# Substitutions in a minibinder against a bacterial RES domain-containing protein

Target, a bacterial RES domain-containing protein or one domain of it: MEVFRLAREKYALPLSGKGAAIKGARWNSIGIELIYTAENRSLAMAEVAVHLTWATLPDDYVLMTIEIPNDVPFLKLTENDLPLDWKAFPHPPSTQKIGDSFVEQNKFALLFIPSVVTMGDYNVLINPYHADFKRISIKKIEKFPFDQRIFK

Starting 77-residue minibinder: SFKMAEDFFNLARILVRYVARLVAGGRDPENVEFLLRFIAWLISYLSPEDREEILREAERRIGPEARERIEEALREQ

The target's site comprised a largely hydrophobic helical face (Met45, Ala46, Ala49, Val50), with Arg41 at one end and neighboring loops carrying Trp54, Val117, Pro145 and Phe146. The binder laid its first two helices across this surface.

All structures and binding outcomes here came from computation rather than experiment. Each design was built from, and compared with, the best so far, called the incumbent.

## D7F, R37A and Y45L

In the binder's first helix, Asp7 formed a salt bridge with target Arg41. In the second, Arg37 lay against target Trp54, and Tyr45 grazed Asp147 and Arg149. Replacing all three made the design rank far worse. No reliable binding mode emerged, possibly because the charge pair was lost.

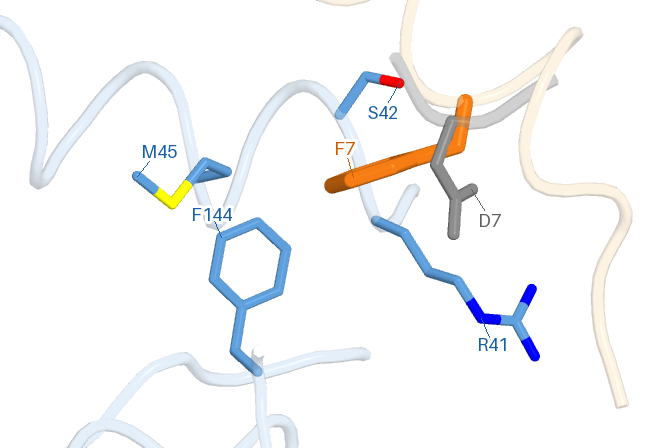
D7F, with the old side chain gray, the new one orange, and target Arg41 and Met45 blue. These views use one predicted model apiece and draw its polar contacts as dashes; only those that persist from model to model count as bonds in the text.

## D7W, F34E and Y45H

Binder Asp7 and Tyr45 changed alongside Phe34, which rested on target Leu52, Thr53, Trp54 and Phe151. The modelled interaction became far weaker, with no dependable placement. Putting a carboxylate against that mostly nonpolar patch may have been costly.

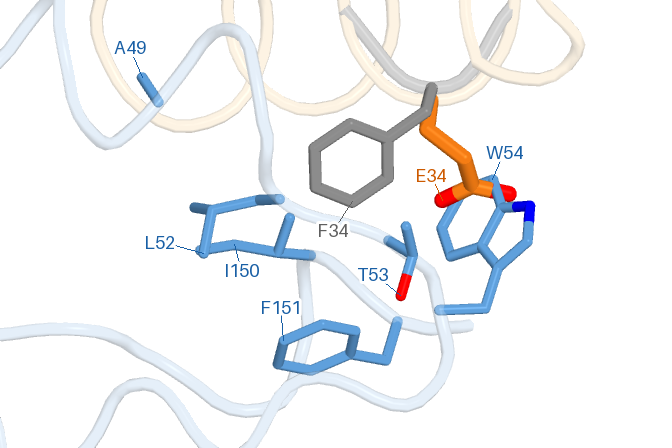
F34E overlaid on the incumbent's pose, near target Leu52, Trp54 and Phe151.

## F8L, L15Q and Q77F

Binder Phe8 touched target Pro145, Leu15 touched Ala49, and the terminal Gln77 brushed Arg149. Their replacement was computed to be highly unfavorable. The complex became uncertain, perhaps because the first helix lost hydrophobic surface.

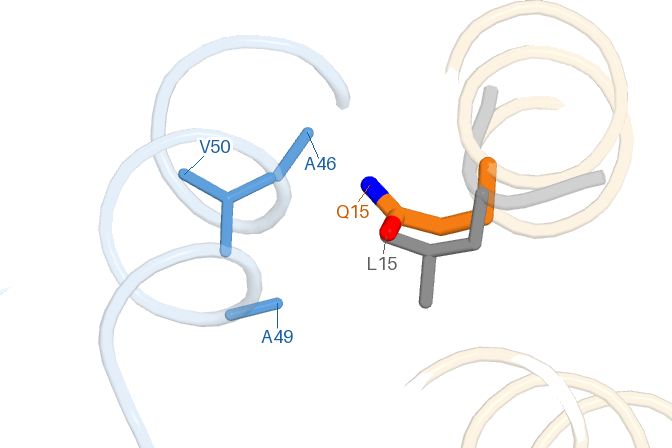
L15Q beside target Ala46, Ala49 and Val50.

## M4F, N31Q and R37V

Met4, in the binder's opening loop, touched target Pro145; Asn31 skimmed Val50 and Leu52, and Arg37 met Trp54. This design ranked better and became the incumbent.

Phe4 and Val37 kept their predecessors' partners, while Gln31 hydrogen-bonded to the backbone of target Val50, plausibly through its extra reach. Binder Lys3 also gained a salt bridge to target Glu142. No substitution could be credited alone.

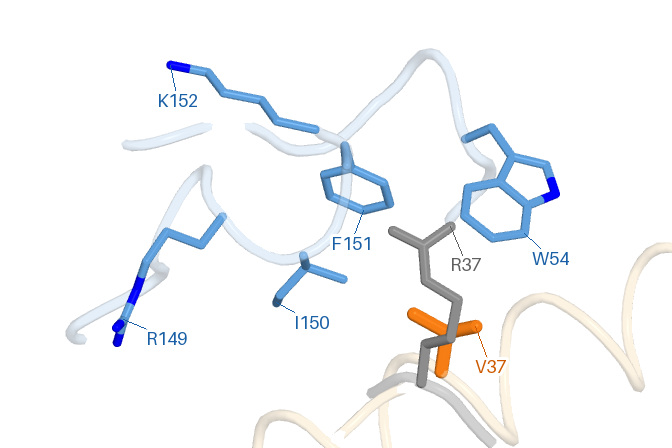
R37V beside target Trp54, Ile150 and Phe151.

## N10Y and L11Y

Tyrosines replaced binder Asn10, which grazed target Ser42, and Leu11, which sat on Met45 and Ala46. The design was predicted to bind far more weakly and found no convincing orientation. There may have been too little room between the helices for the rings.

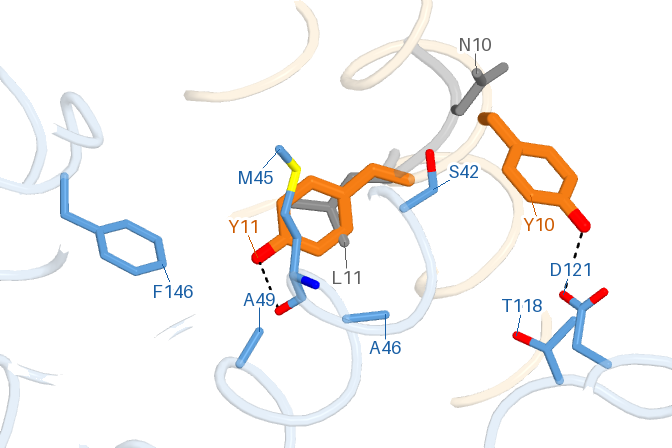
L11Y and N10Y near target Ser42, Met45 and Ala46.

## D7R, Q31S and F38Y

Binder Asp7 paired with target Arg41, Gln31 bonded to Val50, and Phe38 nestled among Ala49, Phe146 and Ile150. With these replaced, the design ranked far worse and could not be reliably positioned. Charge repulsion, shortened reach and a buried hydroxyl were all plausible causes.

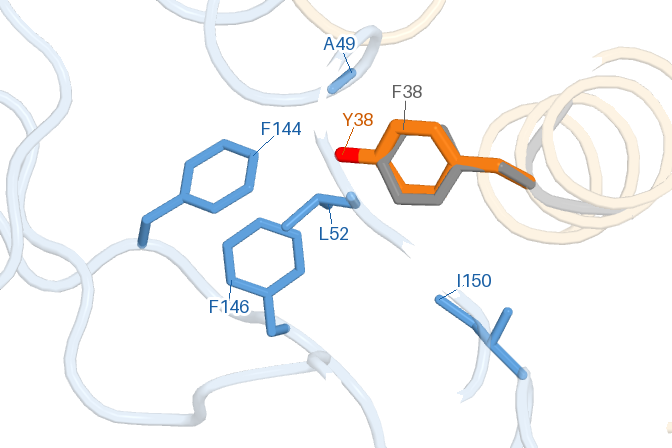
F38Y overlaid on the incumbent's pose, near target Ala49, Phe146 and Ile150.

## E30T and F34I

Binder Glu30 lightly touched target Trp54, while Phe34 covered that loop and Phe151. The modelled interaction got stronger, and both substitutions were carried forward.

Thr30 and Ile34 kept the same partners. Nearby, binder Glu33, Val37 and Phe38 gained target Trp54, Phe151 and Leu52 respectively, although Ile14 lost Ala46. The second helix may have settled closer.

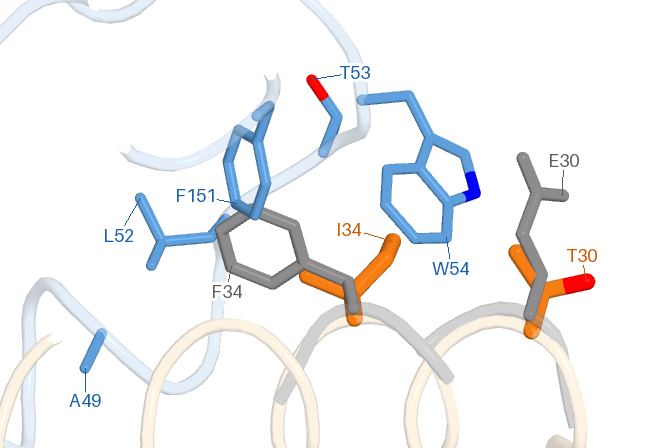
F34I and E30T near target Leu52, Thr53 and Trp54.

## I34F, V37Y and L42V

Binder Ile34 reverted to phenylalanine and Val37 became tyrosine; both had touched target Trp54 and Phe151. Binder Leu42 had no consistent partner. Predicted to bind more tightly, this design became the incumbent.

Both rings met Trp54 but not Phe151. Binder Phe4 and Phe8 gained target Met45, and Asp7 gained a backbone hydrogen bond with Ser42. The benefit may have come from aromatic packing or from this wider adjustment.

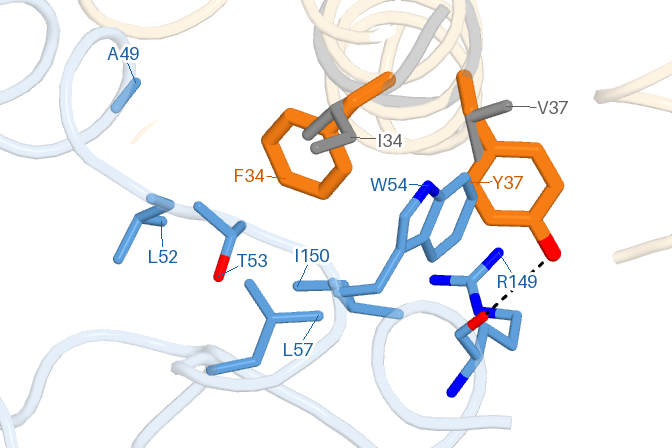
I34F and V37Y near target Leu52, Trp54 and Ile150.

## Y37W and Q77N

Binder Tyr37 leaned on target Trp54, and Gln77 just reached Arg149. The substituted design ranked worse. Trp37 kept Trp54 and added target Ile150, while Asn77 had no lasting contact. These contacts did not readily explain the decline.

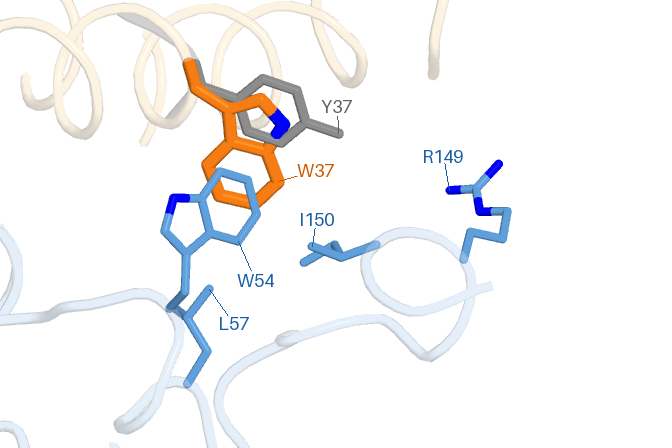
Y37W beside target Trp54 and Ile150.

## I14V, Y37F and W41H

Binder Ile14 touched target Ser42, Ala46 and Thr118; Tyr37 met Trp54; and Trp41 spanned Pro145, Phe146 and Ile150. Shrinking all three was computed to be strongly unfavorable. Phe37 added target Phe151, but Val14 kept only Ala46 and His41 only Ile150, suggesting that too much packing was lost.

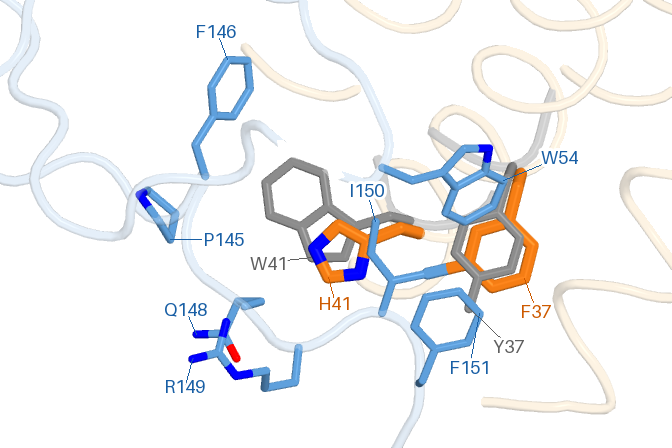
W41H and Y37F near target Trp54, Pro145, Phe146 and Ile150.

## F2V and R21Q

Binder Phe2 rested on target Pro145, and Arg21 hydrogen-bonded to the backbone of Val116 and Val117. Predicted binding weakened. Neither replacement held a contact, probably because both were too short.

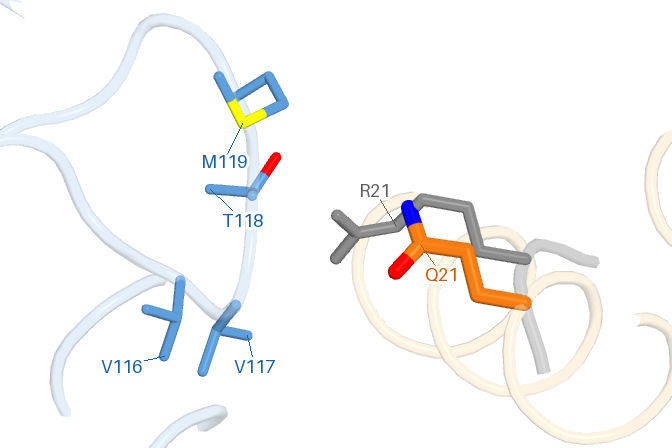
R21Q near target Val116 and Val117.

## L15W and W41M

Binder Leu15 faced target Ala46 and Ala49, while Trp41 covered the Pro145 region. This design ranked far worse, leaving no trustworthy arrangement. Tryptophan may have crowded the alanines, and methionine lacked the broad ring it replaced.

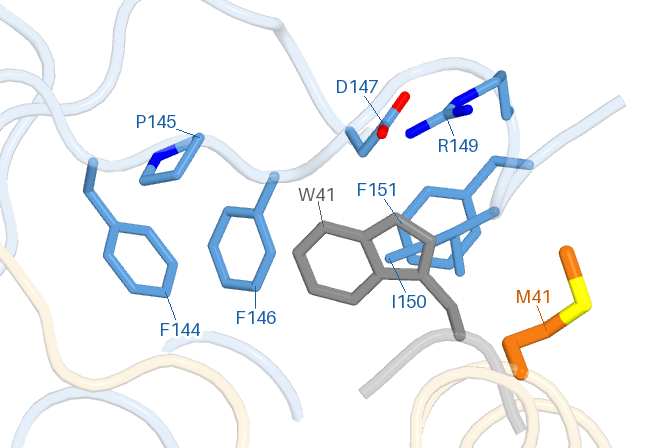
W41M near target Pro145, Phe146 and Ile150.

## F2N, F4L and D7E

Binder Phe2 and Phe4 shared target Pro145, Phe4 and Asp7 shared Met45, and Asp7 paired with Arg41. The modelled interaction weakened greatly. Glu7 preserved the salt bridge but lost Met45, while Asn2 and Leu4 disengaged. The charge pair apparently could not make up for lost packing.

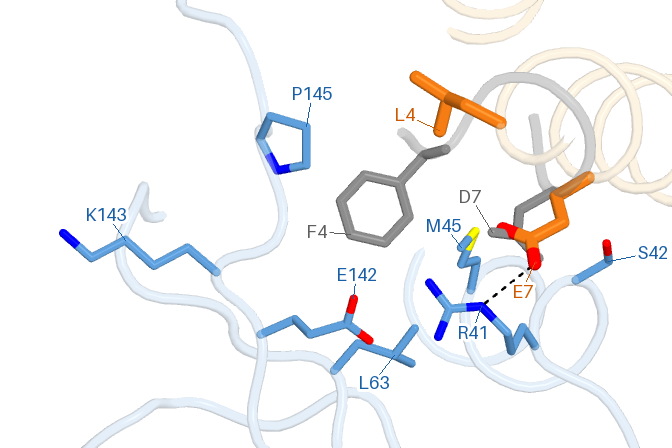
D7E and F4L near target Arg41, Met45 and Pro145.

## F2M, F8Y and F34M

Binder Phe2 touched target Pro145; Phe8 touched Met45, Phe144 and Pro145; and Phe34 covered Leu52 through Trp54. Far weaker binding was predicted. Met2 and Tyr8 both lost Pro145, and Met34 traded target Thr53 for Phe151. Uncovering the proline may have contributed.

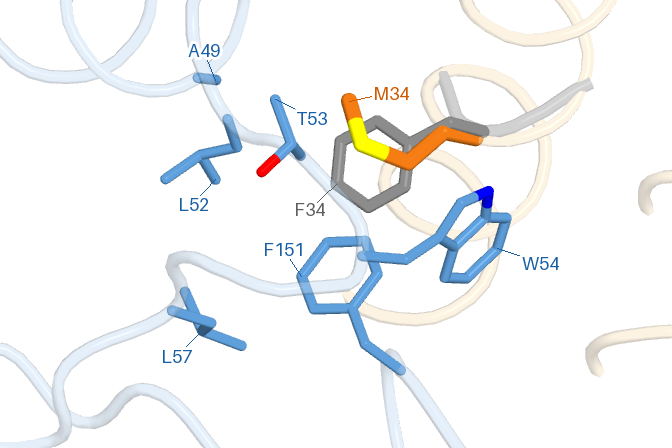
F34M near target Leu52, Thr53, Trp54 and Phe151.

## F8W and Q31V

Binder Phe8 sat among target Met45, Phe144 and Pro145, and Gln31 bonded to Val50. The pair of substitutions was computed to be very unfavorable, with no credible docking. Valine's side chain could not supply that hydrogen bond, and tryptophan may have been too large.

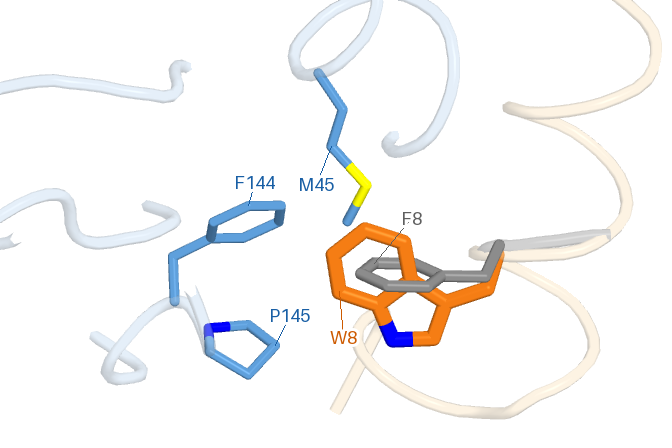
F8W overlaid on the incumbent's pose, near target Met45, Phe144 and Pro145.

## K3Y, I14E and L35N

Binder Lys3 paired with target Glu142, Ile14 lay over Ser42, Ala46 and Thr118, and Leu35 skimmed Ala49 and Val50. The design ranked far worse, and its placement was unresolved. Losing a salt bridge while burying polar groups was a likely cause.

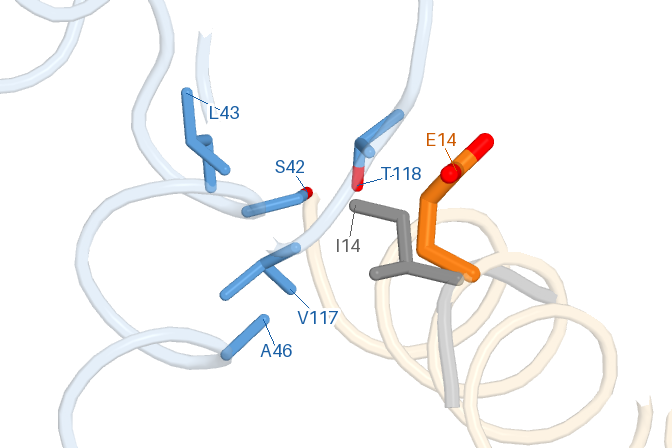
I14E overlaid on the incumbent's pose, near target Ser42, Ala46 and Thr118.

## L11A, R21I and Q77F

Binder Leu11 covered target Met45 and Ala46, Arg21 held Val116 and Val117, and Gln77 grazed Arg149. The modelled interaction got much weaker. Ala11 traded Ala46 for Ser42, Ile21 disengaged, and binder Phe4 and Asp7 lost Met45. Phe77 met target Asp147, Arg149 and Ile150, seemingly too peripheral a gain to compensate.

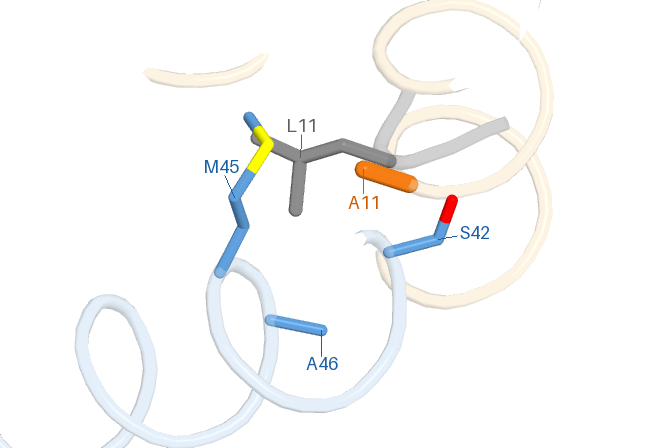
L11A beside target Ser42, Met45 and Ala46.

## F8W, L11M and S44A

Binder Phe8 and Leu11 shared target Met45, whereas Ser44 had no regular partner. This design was predicted to bind far more weakly. Met11 retained leucine's contacts, but Trp8 kept only target Pro145. Binder Phe4 lost Met45 and Trp41 lost Pro145, suggesting that the larger ring displaced its neighbors.

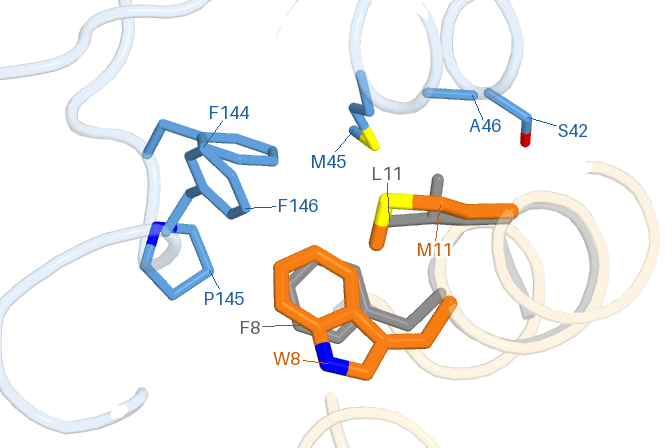
F8W and L11M near target Met45, Ala46, Phe144 and Pro145.

## The final design

The best design came from I34F, V37Y and L42V and ranked far better than the start. Overall it carried M4F, E30T, N31Q, R37Y and L42V, with Phe34 restored.

Final sequence: SFKFAEDFFNLARILVRYVARLVAGGRDPTQVEFLLYFIAWVISYLSPEDREEILREAERRIGPEARERIEEALREQ

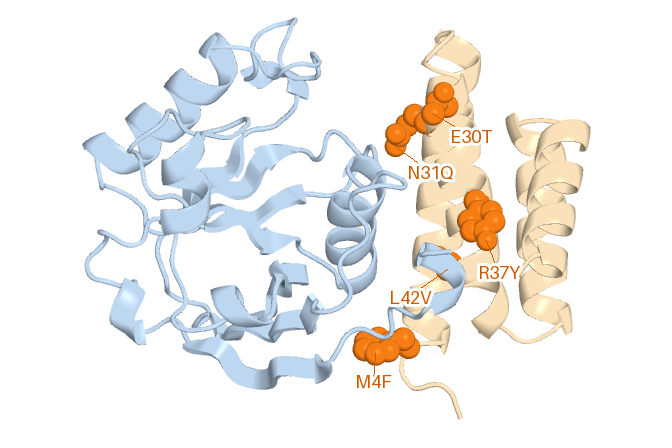
The final complex, with the target pale blue, the binder pale orange and side chains differing from the start as orange spheres.

## What this target wants from a binder

The predictions favored closely fitted hydrophobic side chains. Phenylalanines at binder positions 2, 4 and 8 surrounded target Pro145, while aliphatic Leu11, Ile14 and Leu15 followed the target helix and Tyr18 met Val50 and Val117. On the binder's second helix, Phe34 and Tyr37 engaged target Trp54, with isoleucine also tolerated at 34, and the rings of Phe38 and Trp41 covered target Phe146 and Ile150.

Around this core, the favored designs placed polar partners: binder Lys3 and Asp7 opposite target Glu142 and Arg41, and long hydrogen-bond donors at 21 and 31 reaching the target backbone.

The predictions disfavored designs with larger rings at binder positions 8, 11 or 15, smaller side chains at 2, 21 or 41, polar groups in the core, or no acid at 7. Because substitutions always came in groups, each of these preferences remained an inference.